The target is human E3 SUMO-protein ligase RanBP2.

Target sequence: GPGSHFEPVVQMPEKVELVTGEEDEKVLYSQRVKLFRFDAEVSQWKERGLGNLKILKNEVNGKLRMLMRREQVLKVCANHWITTTMNLKPLSGSDRAWMWLASDFSDGDAKLEQLAAKFKTPELAEEFKQKFEECQRLLLD

Starting antibody Fv, with heavy (HC) and light (LC) chains each numbered sequentially: VH: QVQLVQSGAEVKKPGASVKVSCKASGYTFTSSYISWVRQAPGQGLEWMGVIYGDGDTEYAQKLQGRVTMTTDTSTSTAYMELRSLRSDDTAVYYCARNESSAMDVWGQGTTVTVSS VL: DIQMTQSPSSLSASVGDRVTITCRASEDVDNDLSWYQQKPGKAPKLLIYAASNLQTGVPSRFSGSGSGTDFTLTISSLQPEDFATYYCQQDWGPYTFGQGTKLEIK

The predicted pose of the binder on its target:
């Protein structure tokens, strides 16, 4: 029938790789989280997405950043440097969530945002805190 | 005050598509998200997906590839299109506003009947 | 996906009764659980969010409790308008609902 020159799209090209800017970065941490951003206009935490929150080290300049993409569409929903002055605070009402301030550029230009991540378990949240603090110590070296 | 008003009932044949609209009023449309939930006759609620204020979507795995959710911010309207309809897609389709992941305001529902 | 199991599937009760409906998640969802009421021919209505917070406009006879995997909706003194179907919903991962609990007049 006419469908024989009608190729199904049998495969996505295996090597159509998005250039994400992560290509020269080492992944030091990756964990699936639910990300929130505080909306000051309504004084509420608003969900930004579900996906892997990564800590990435640039091997050329040594800088560390947090990066998260929404898992289905891969849009960046958190993207900011880790600095030695950042501080993780518990998010009220949960034993497995952290909040922090960052100059985030996931939407383009850097904006000061209050971000929070909720982890599947309290143990996973503690592991993040330990890794984050380890990364801060790396920046001091 | 906050309202979601949906388009009217639809009757479709298997293989067709349906596009349901959901007009929001009474709040800043882009500050919240819209979920779509359906309910087959005599059955429970089934979440279909969400569209975020920035236009990104997350779909239920069962519906991946058959559903598209969009918004028009200039008219404060969300849309859900379901393609390749089957008889088991017969249901009432709801839109609902997500406020911190809870669905606090619901549209009145749109009945979609798929029959040969 | 996280499975939500409600108990009982149905129950009969009289006006004035205290009613308890339970919901169990197949994995820990922290306090990411909501309860909805649905009357025949109507859209669902949010009652409780974040496991225990009463939505604005919902009568105080409704309350929610629990965390992790086990959750309870309680109606302290049943009123005629409370005969409906009740659904729980987790919102940690891809949202899923319980199968519903139908509350009928005895």
């Amino acid at each position: 029938g006419p469908g024989s020159h009608f190729e199904p799209v049998v495969q996505m090209p295996e090597k159509v790789e998005l250039v994400t800017g992560e290509e020269d970065e080492k992944v030091l941490y990756s964990q699936r989280v639910k990300l929130f951003r505080f909306d000051a206009e309504v004084s509420q935490w608003k969900e930004r997405g579900l996906g892997n929150l990564k800590i990435l080290k640039n091997e050329v300049n040594g800088k560390l950043r947090m990066l998260m993409r929404r898992e289905q569409v891969l849009k960046v929903c958190a993207n900011h440097w880790i600095t030695t002055t950042m501080n993780l605070k518990p998010l009220s009402g949960s034993d497995r969530a952290w909040m922090w301030l960052a100059s985030d550029f996931s939407d383009g230009d850097a904006k000061l945002e209050q971000l929070a991540a909720k982890f599947k378990t309290p143990e996973l949240a503690e592991e993040f805190k330990q890794k984050f603090e380890e990364c801060q110590r790396l920046l001091l070296d | 005050q906050v309202q979601l008003v949906q388009s009217g009932a639809e009757v479709k044949k298997p293989g067709a598509s349906v596009k349901v609209s959901c007009k929001a009023s009474g709040y800043t449309f882009t500050s919240s998200y819209i979920s779509w939930v359906r309910q087959a006759p005599g059955q429970g609620l089934e979440w279909m997906g969400v569209i975020y204020g920035d236009g990104d979507t997350e779909y239920a795995q069962k519906l991946q590839g058959r559903v598209t959710m969009t918004t028009d911010t200039s008219t404060s309207t969300a849309y859900m299109e379901l393609r390749s309809l089957r008889s088991d897609d017969t249901a009432v389709y709801y839109c609902a506003r997500n406020e911190s992941s809870a669905m606090d305001v619901w549209g009145q529902g749109t009945t979609v009947t798929v029959s040969s | 996906d996280i499975q939500m199991t409600q108990s009982p599937s149905s129950l009969s009760a009289s006006v004035g009764d205290r009613v308890t409906i339970t919901c169990r998640a197949s994995e820990d969802v922290d306090n990411d659980l909501s309860w909805y009421q649905q009357k025949p021919g109507k859209a669902p209505k949010l009652l409780i969010y974040a496991a225990s917070n009463l939505q604005t406009g919902v009568p105080s006879r409704f309350s929610g409790s629990g965390s992790g995997t086990d959750f309870t909706l309680t109606i302290s003194s049943l009123q005629p308008e409370d005969f409906a179907t009740y659904y729980c919903q987790q919102d940690w991962g891809p949202y899923t609902f319980g199968q519903g609990t139908k509350l009928e007049i005895k």

All structures and outcomes here were computed from models of the interface, not measured.

The first variant, LC G93->W, boosted predicted affinity over the starting design. In CDR-L3, glycine had only grazed target K34 and L50, whereas tryptophan rested against L50 on a target strand. Covering that hydrophobic side chain probably explained the gain, and this variant became the reference.

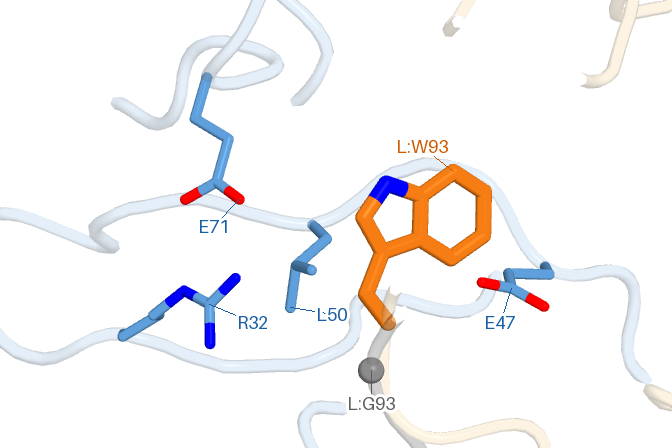
LC G93->W near target R32, E47, L50 and E71, with the old side chain gray, the new one orange and target residues blue. Throughout, dashed lines are the polar contacts of just the one model drawn; the description keeps to bonds found in a majority of the models.

With LC D30->H, D32->Q and Y95->K, modelled binding fell far below the reference. In CDR-L1, D30 had formed salt bridges with target R96 and K118, and D32 with K118, while Y95 in CDR-L3 had hydrogen-bonded to target E47. The variant could not be placed reliably, so its contacts were unknown. Removing acids from a basic patch was a plausible cause, and all three edits were dropped.

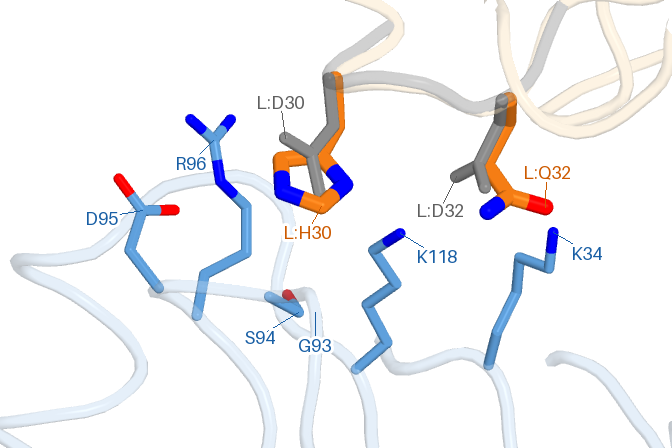
LC D30->H and D32->Q overlaid on the reference pose, near target K34, S94, D95, R96 and K118.

Next came HC D56->F, and binding dropped sharply, per the model. This CDR-H2 aspartate had nestled against target loop residues R70, V73 and K75, pairing its charge with R70. No dependable structure emerged for the variant, but a bulky, uncharged ring likely suited that positive site poorly. D56 stayed.

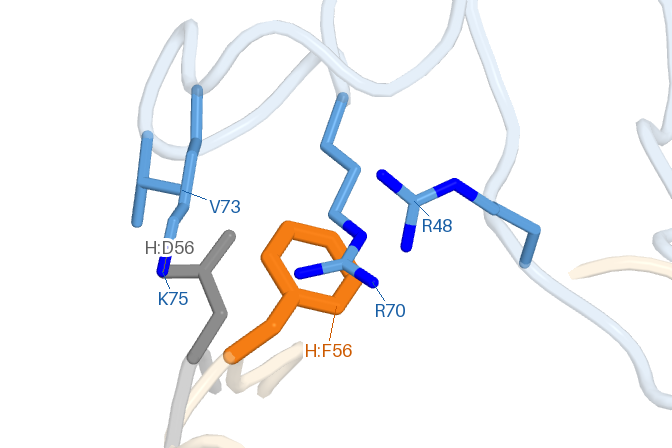
HC D56->F overlaid on the reference pose, near target R48, R70, V73 and K75.

Against the reference, HC Y52->S with LC W92->Y and W93->T was predicted to give a much poorer binder. HC Y52 had leaned on target R70, LC W92 on K118, F119 and K120, and LC W93 on L50. The new binding position was too uncertain to interpret. Shrinking all these aromatics probably gave up too much contact surface, and the reference stood.

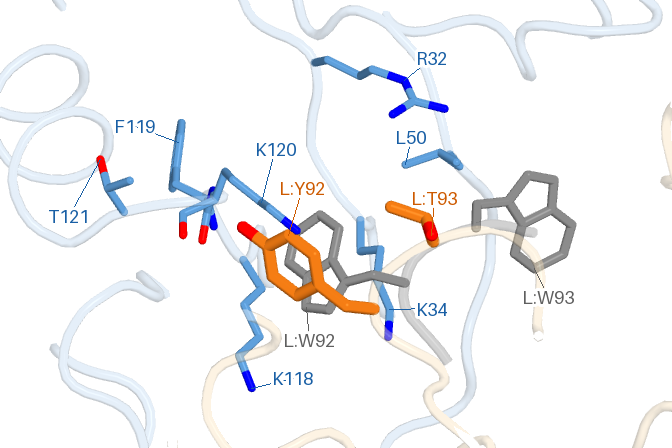
LC W92->Y and W93->T overlaid on the reference pose, near target R32, K34, L50, K118, F119 and K120.

LC D28->E with D91->Y made for a weaker binder in the prediction. The longer E28 kept the salt bridge to target R96 but lost the backbone hydrogen bond to K120. Y91 merely brushed target K34, where D91 had made both a salt bridge and a backbone hydrogen bond. LC N31 also let go of target K118. Either edit could have been responsible, and the pair was set aside.

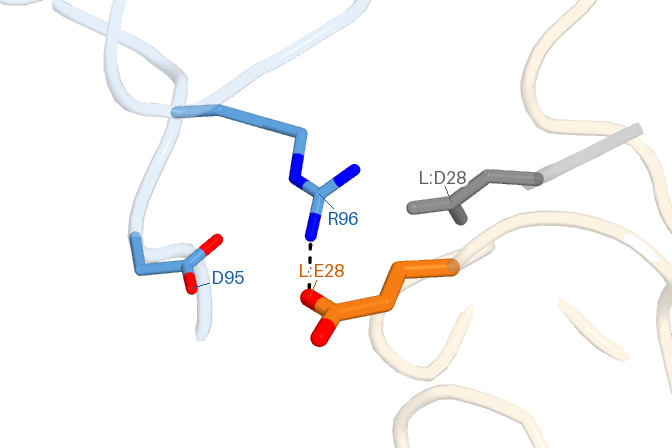
LC D28->E beside target D95 and R96.

The combination of HC S31->R, Y52->W and T57->A raised computed affinity. In CDR-H1, R31 kept serine's backbone hydrogen bond to target K46 and added salt bridges to D39 and E41, despite bringing its charge close to K46. In CDR-H2, W52 spread across target E47, R48, G49 and R70, where tyrosine had covered only R70. Position 57 made only glancing contact before and after. The new charge pairs and broader ring were the likely contributors, though neither was tested alone. All three edits entered the reference.

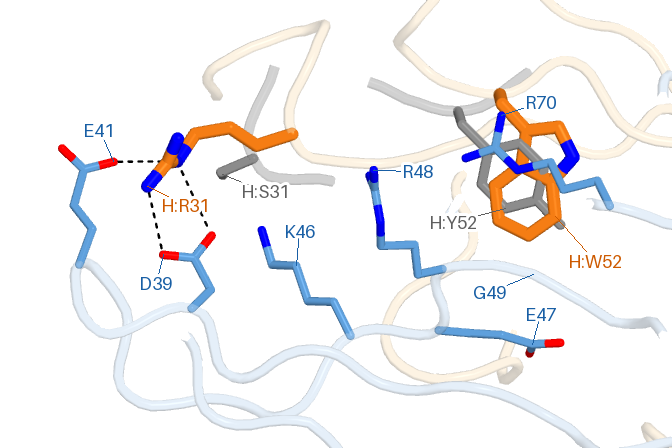
HC Y52->W and S31->R among target D39, E41, K46, E47, R48, G49 and R70.

The variant with HC E58->R, HC S101->T and LC D32->L underperformed the reference by a wide predicted margin. HC E58 had lain against target Q72 and hydrogen-bonded to its backbone. Arginine shifted these contacts to E71, and neighboring HC Y59 lost its own bond to Q72. In CDR-H3, T101 touched target F36 and E47 but lacked serine's hydrogen bond to E47. LC L32 still met target K118, without the aspartate's salt bridges to K34 and K118. Nonpolar contact seemed a poor substitute for these polar pairings, and none of the edits was kept.

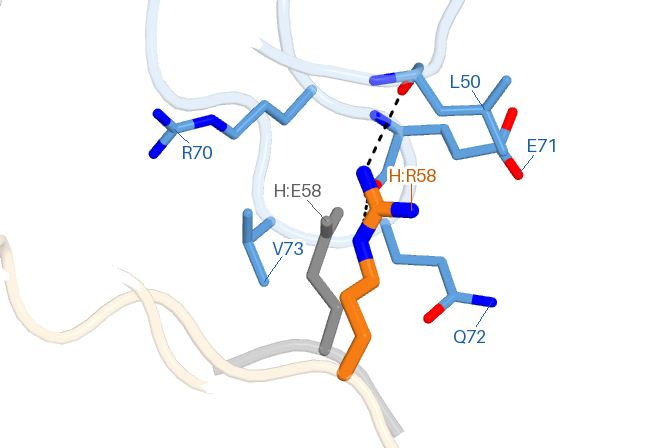
HC E58->R near target L50, R70, E71, Q72 and V73.

With HC S100->D and S101->G, binding held about steady, per the model. Position 100 traded a hydrogen bond to the backbone of target W45 for one to the backbone of E47, placing acid near acid. G101 gave up serine's bond to E47, while LC W93 gained a backbone hydrogen bond to target R32. Gains and losses may have cancelled, and the reference kept both serines.

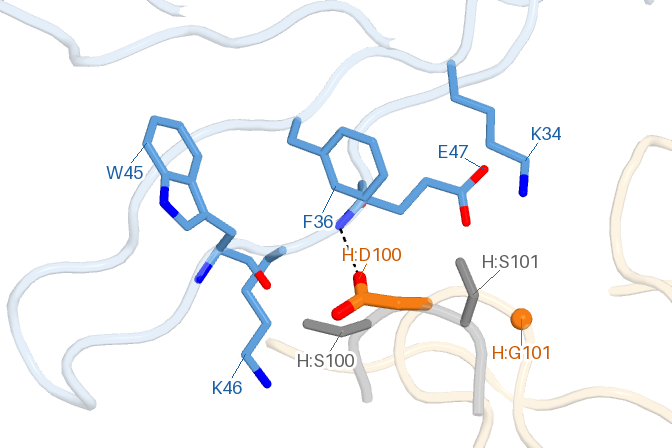
HC S100->D and S101->G near target K34, F36, W45, K46 and E47.

Against the reference, LC W93->S was predicted to weaken binding. Serine only skimmed target R32 and L50, and HC E58 lost its hydrogen bond to the Q72 backbone. Like the original glycine, serine appeared too small to cover L50, so tryptophan remained.

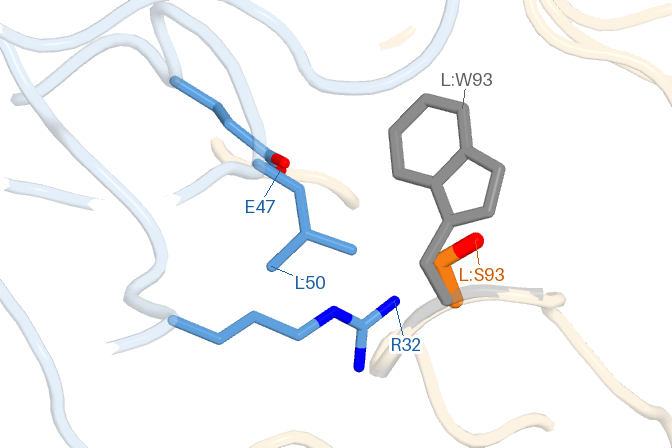
LC W93->S near target R32, E47 and L50.

Relative to the reference, LC D91->Y with Y95->K produced a stronger modelled binder. Y91 exchanged aspartate's salt bridge with target K34 for a backbone hydrogen bond to the same residue. Y95 had by then been only faintly in contact with target E47, and K95 formed a salt bridge there, although it sat near the positive K34. That bridge may have driven the gain, but the edits were not separated. Each had appeared earlier in a losing combination, a reminder that a group's result need not apply to every member. Both joined the reference.

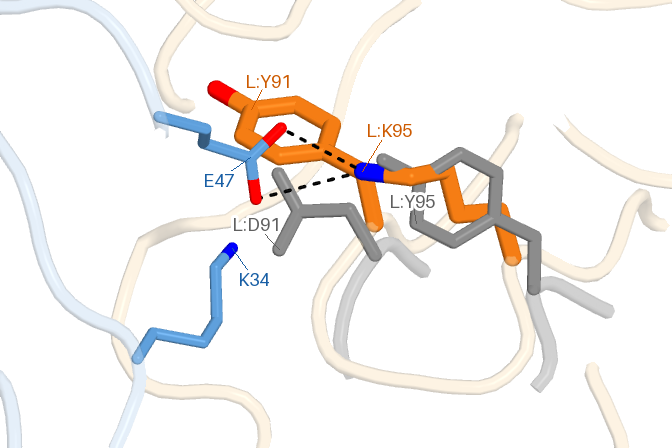
LC D91->Y and Y95->K beside target K34 and E47.

Pairing HC D54->S with LC Y91->F compromised predicted affinity. In CDR-H2, D54 had formed salt bridges with target R70 and K75, while serine scarcely reached K75. HC D56 picked up a bridge to K75, apparently not enough to compensate. LC F91 preserved the backbone hydrogen bond to target K34, which made the missing acid the likelier cause. The reference was unchanged.

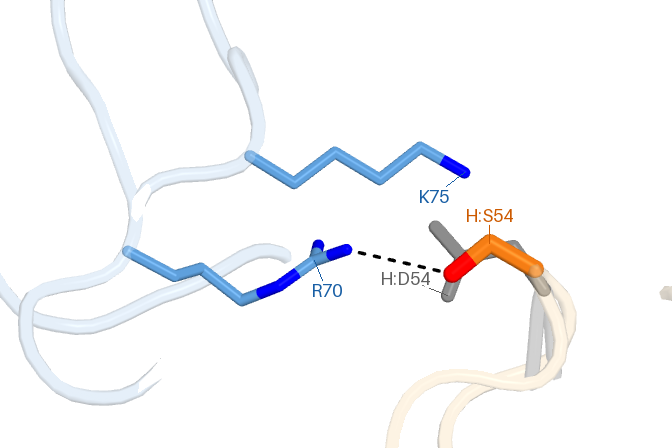
HC D54->S beside target R70 and K75.

For HC E58->S with LC Y91->A, computed binding trailed the reference. S58 largely lost glutamate's contact with target Q72. A91 retained the backbone hydrogen bond to target K34, and LC W93 gained a hydrogen bond to E47. The looser fit at Q72 may have mattered, as may the loss of the tyrosine ring, and neither edit went forward.

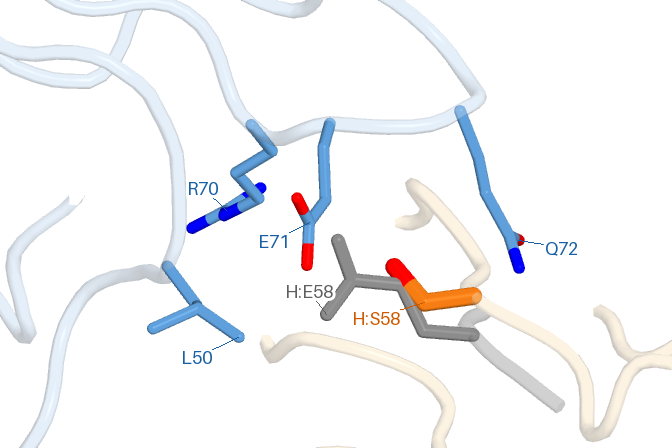
HC E58->S near target L50, R70, E71 and Q72.

With HC E58->R, HC Y59->N and LC Y91->L, binding declined, per the model. R58 formed a salt bridge with target E71 and a hydrogen bond with Q72, but also approached the positive R32. N59 lost tyrosine's backbone hydrogen bond to Q72 and made no lasting contact, while LC L91 kept the backbone bond to target K34. Repulsion and the lost bond may have outweighed the new salt bridge, and the edits were discarded.

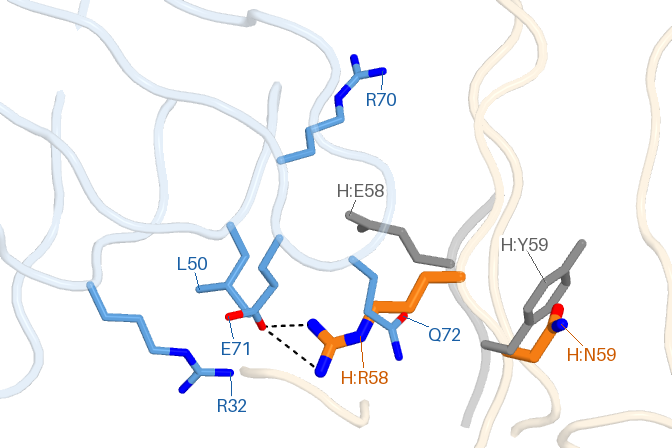
HC E58->R and Y59->N near target R32, L50, R70, E71 and Q72.

Against the reference, HC A57->L was predicted to leave a poorer binder. Both residues only brushed the target loop around V73, so their own contacts explained little. Nearby, however, HC D54 lost its salt bridge to target R70, D56 lost contact with V73, and Y33 lost its hydrogen bond to E47. Leucine may have disturbed its neighbors' fit, and alanine stayed.

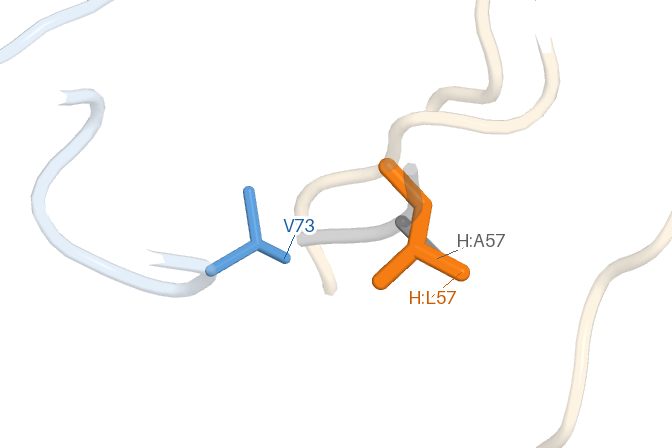
HC A57->L beside target V73.

The best design overall carried HC S31->R, Y52->W and T57->A with LC D91->Y, G93->W and Y95->K. It had a confidently modelled interface and was predicted to bind far better than the start.

Final sequence: VH: QVQLVQSGAEVKKPGASVKVSCKASGYTFTRSYISWVRQAPGQGLEWMGVIWGDGDAEYAQKLQGRVTMTTDTSTSTAYMELRSLRSDDTAVYYCARNESSAMDVWGQGTTVTVSS VL: DIQMTQSPSSLSASVGDRVTITCRASEDVDNDLSWYQQKPGKAPKLLIYAASNLQTGVPSRFSGSGSGTDFTLTISSLQPEDFATYYCQQYWWPKTFGQGTKLEIK

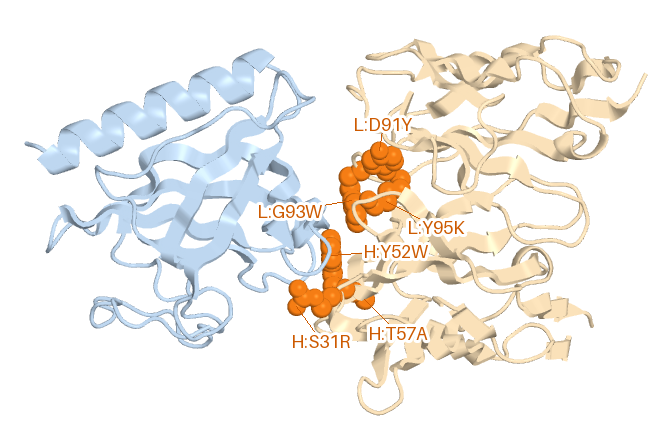
The final complex, with the target pale blue, the binder pale orange and side chains that differ from the start as orange spheres.

For this target, the predictions favor acids facing its basic patches: HC D54 and D56 at R70 and K75, HC E99 at K46, and LC E27, D28, D30 and D32 along K34, R96, K118 and K120. They favor positive side chains where target acids are in reach, with HC R31 at D39 and E41 and LC K95 at E47. Large aromatics supply the packing, with HC W52 across E47 to G49 and R70, LC W92 over K34 and K118 to K120, and LC W93 on L50. The models also favor keeping HC E58 and Y59 at Q72, a small residue at HC 57, and tyrosine at LC 91, although its bond to K34 runs through the backbone.

The predictions argue against neutralizing the CDR-H2 and CDR-L1 acids, shrinking the tryptophans, or adding bulk at HC 56 and 57. Single edits support this advice at HC 56, HC 57 and LC 93, while the rest is inferred from combined edits and modelled contacts.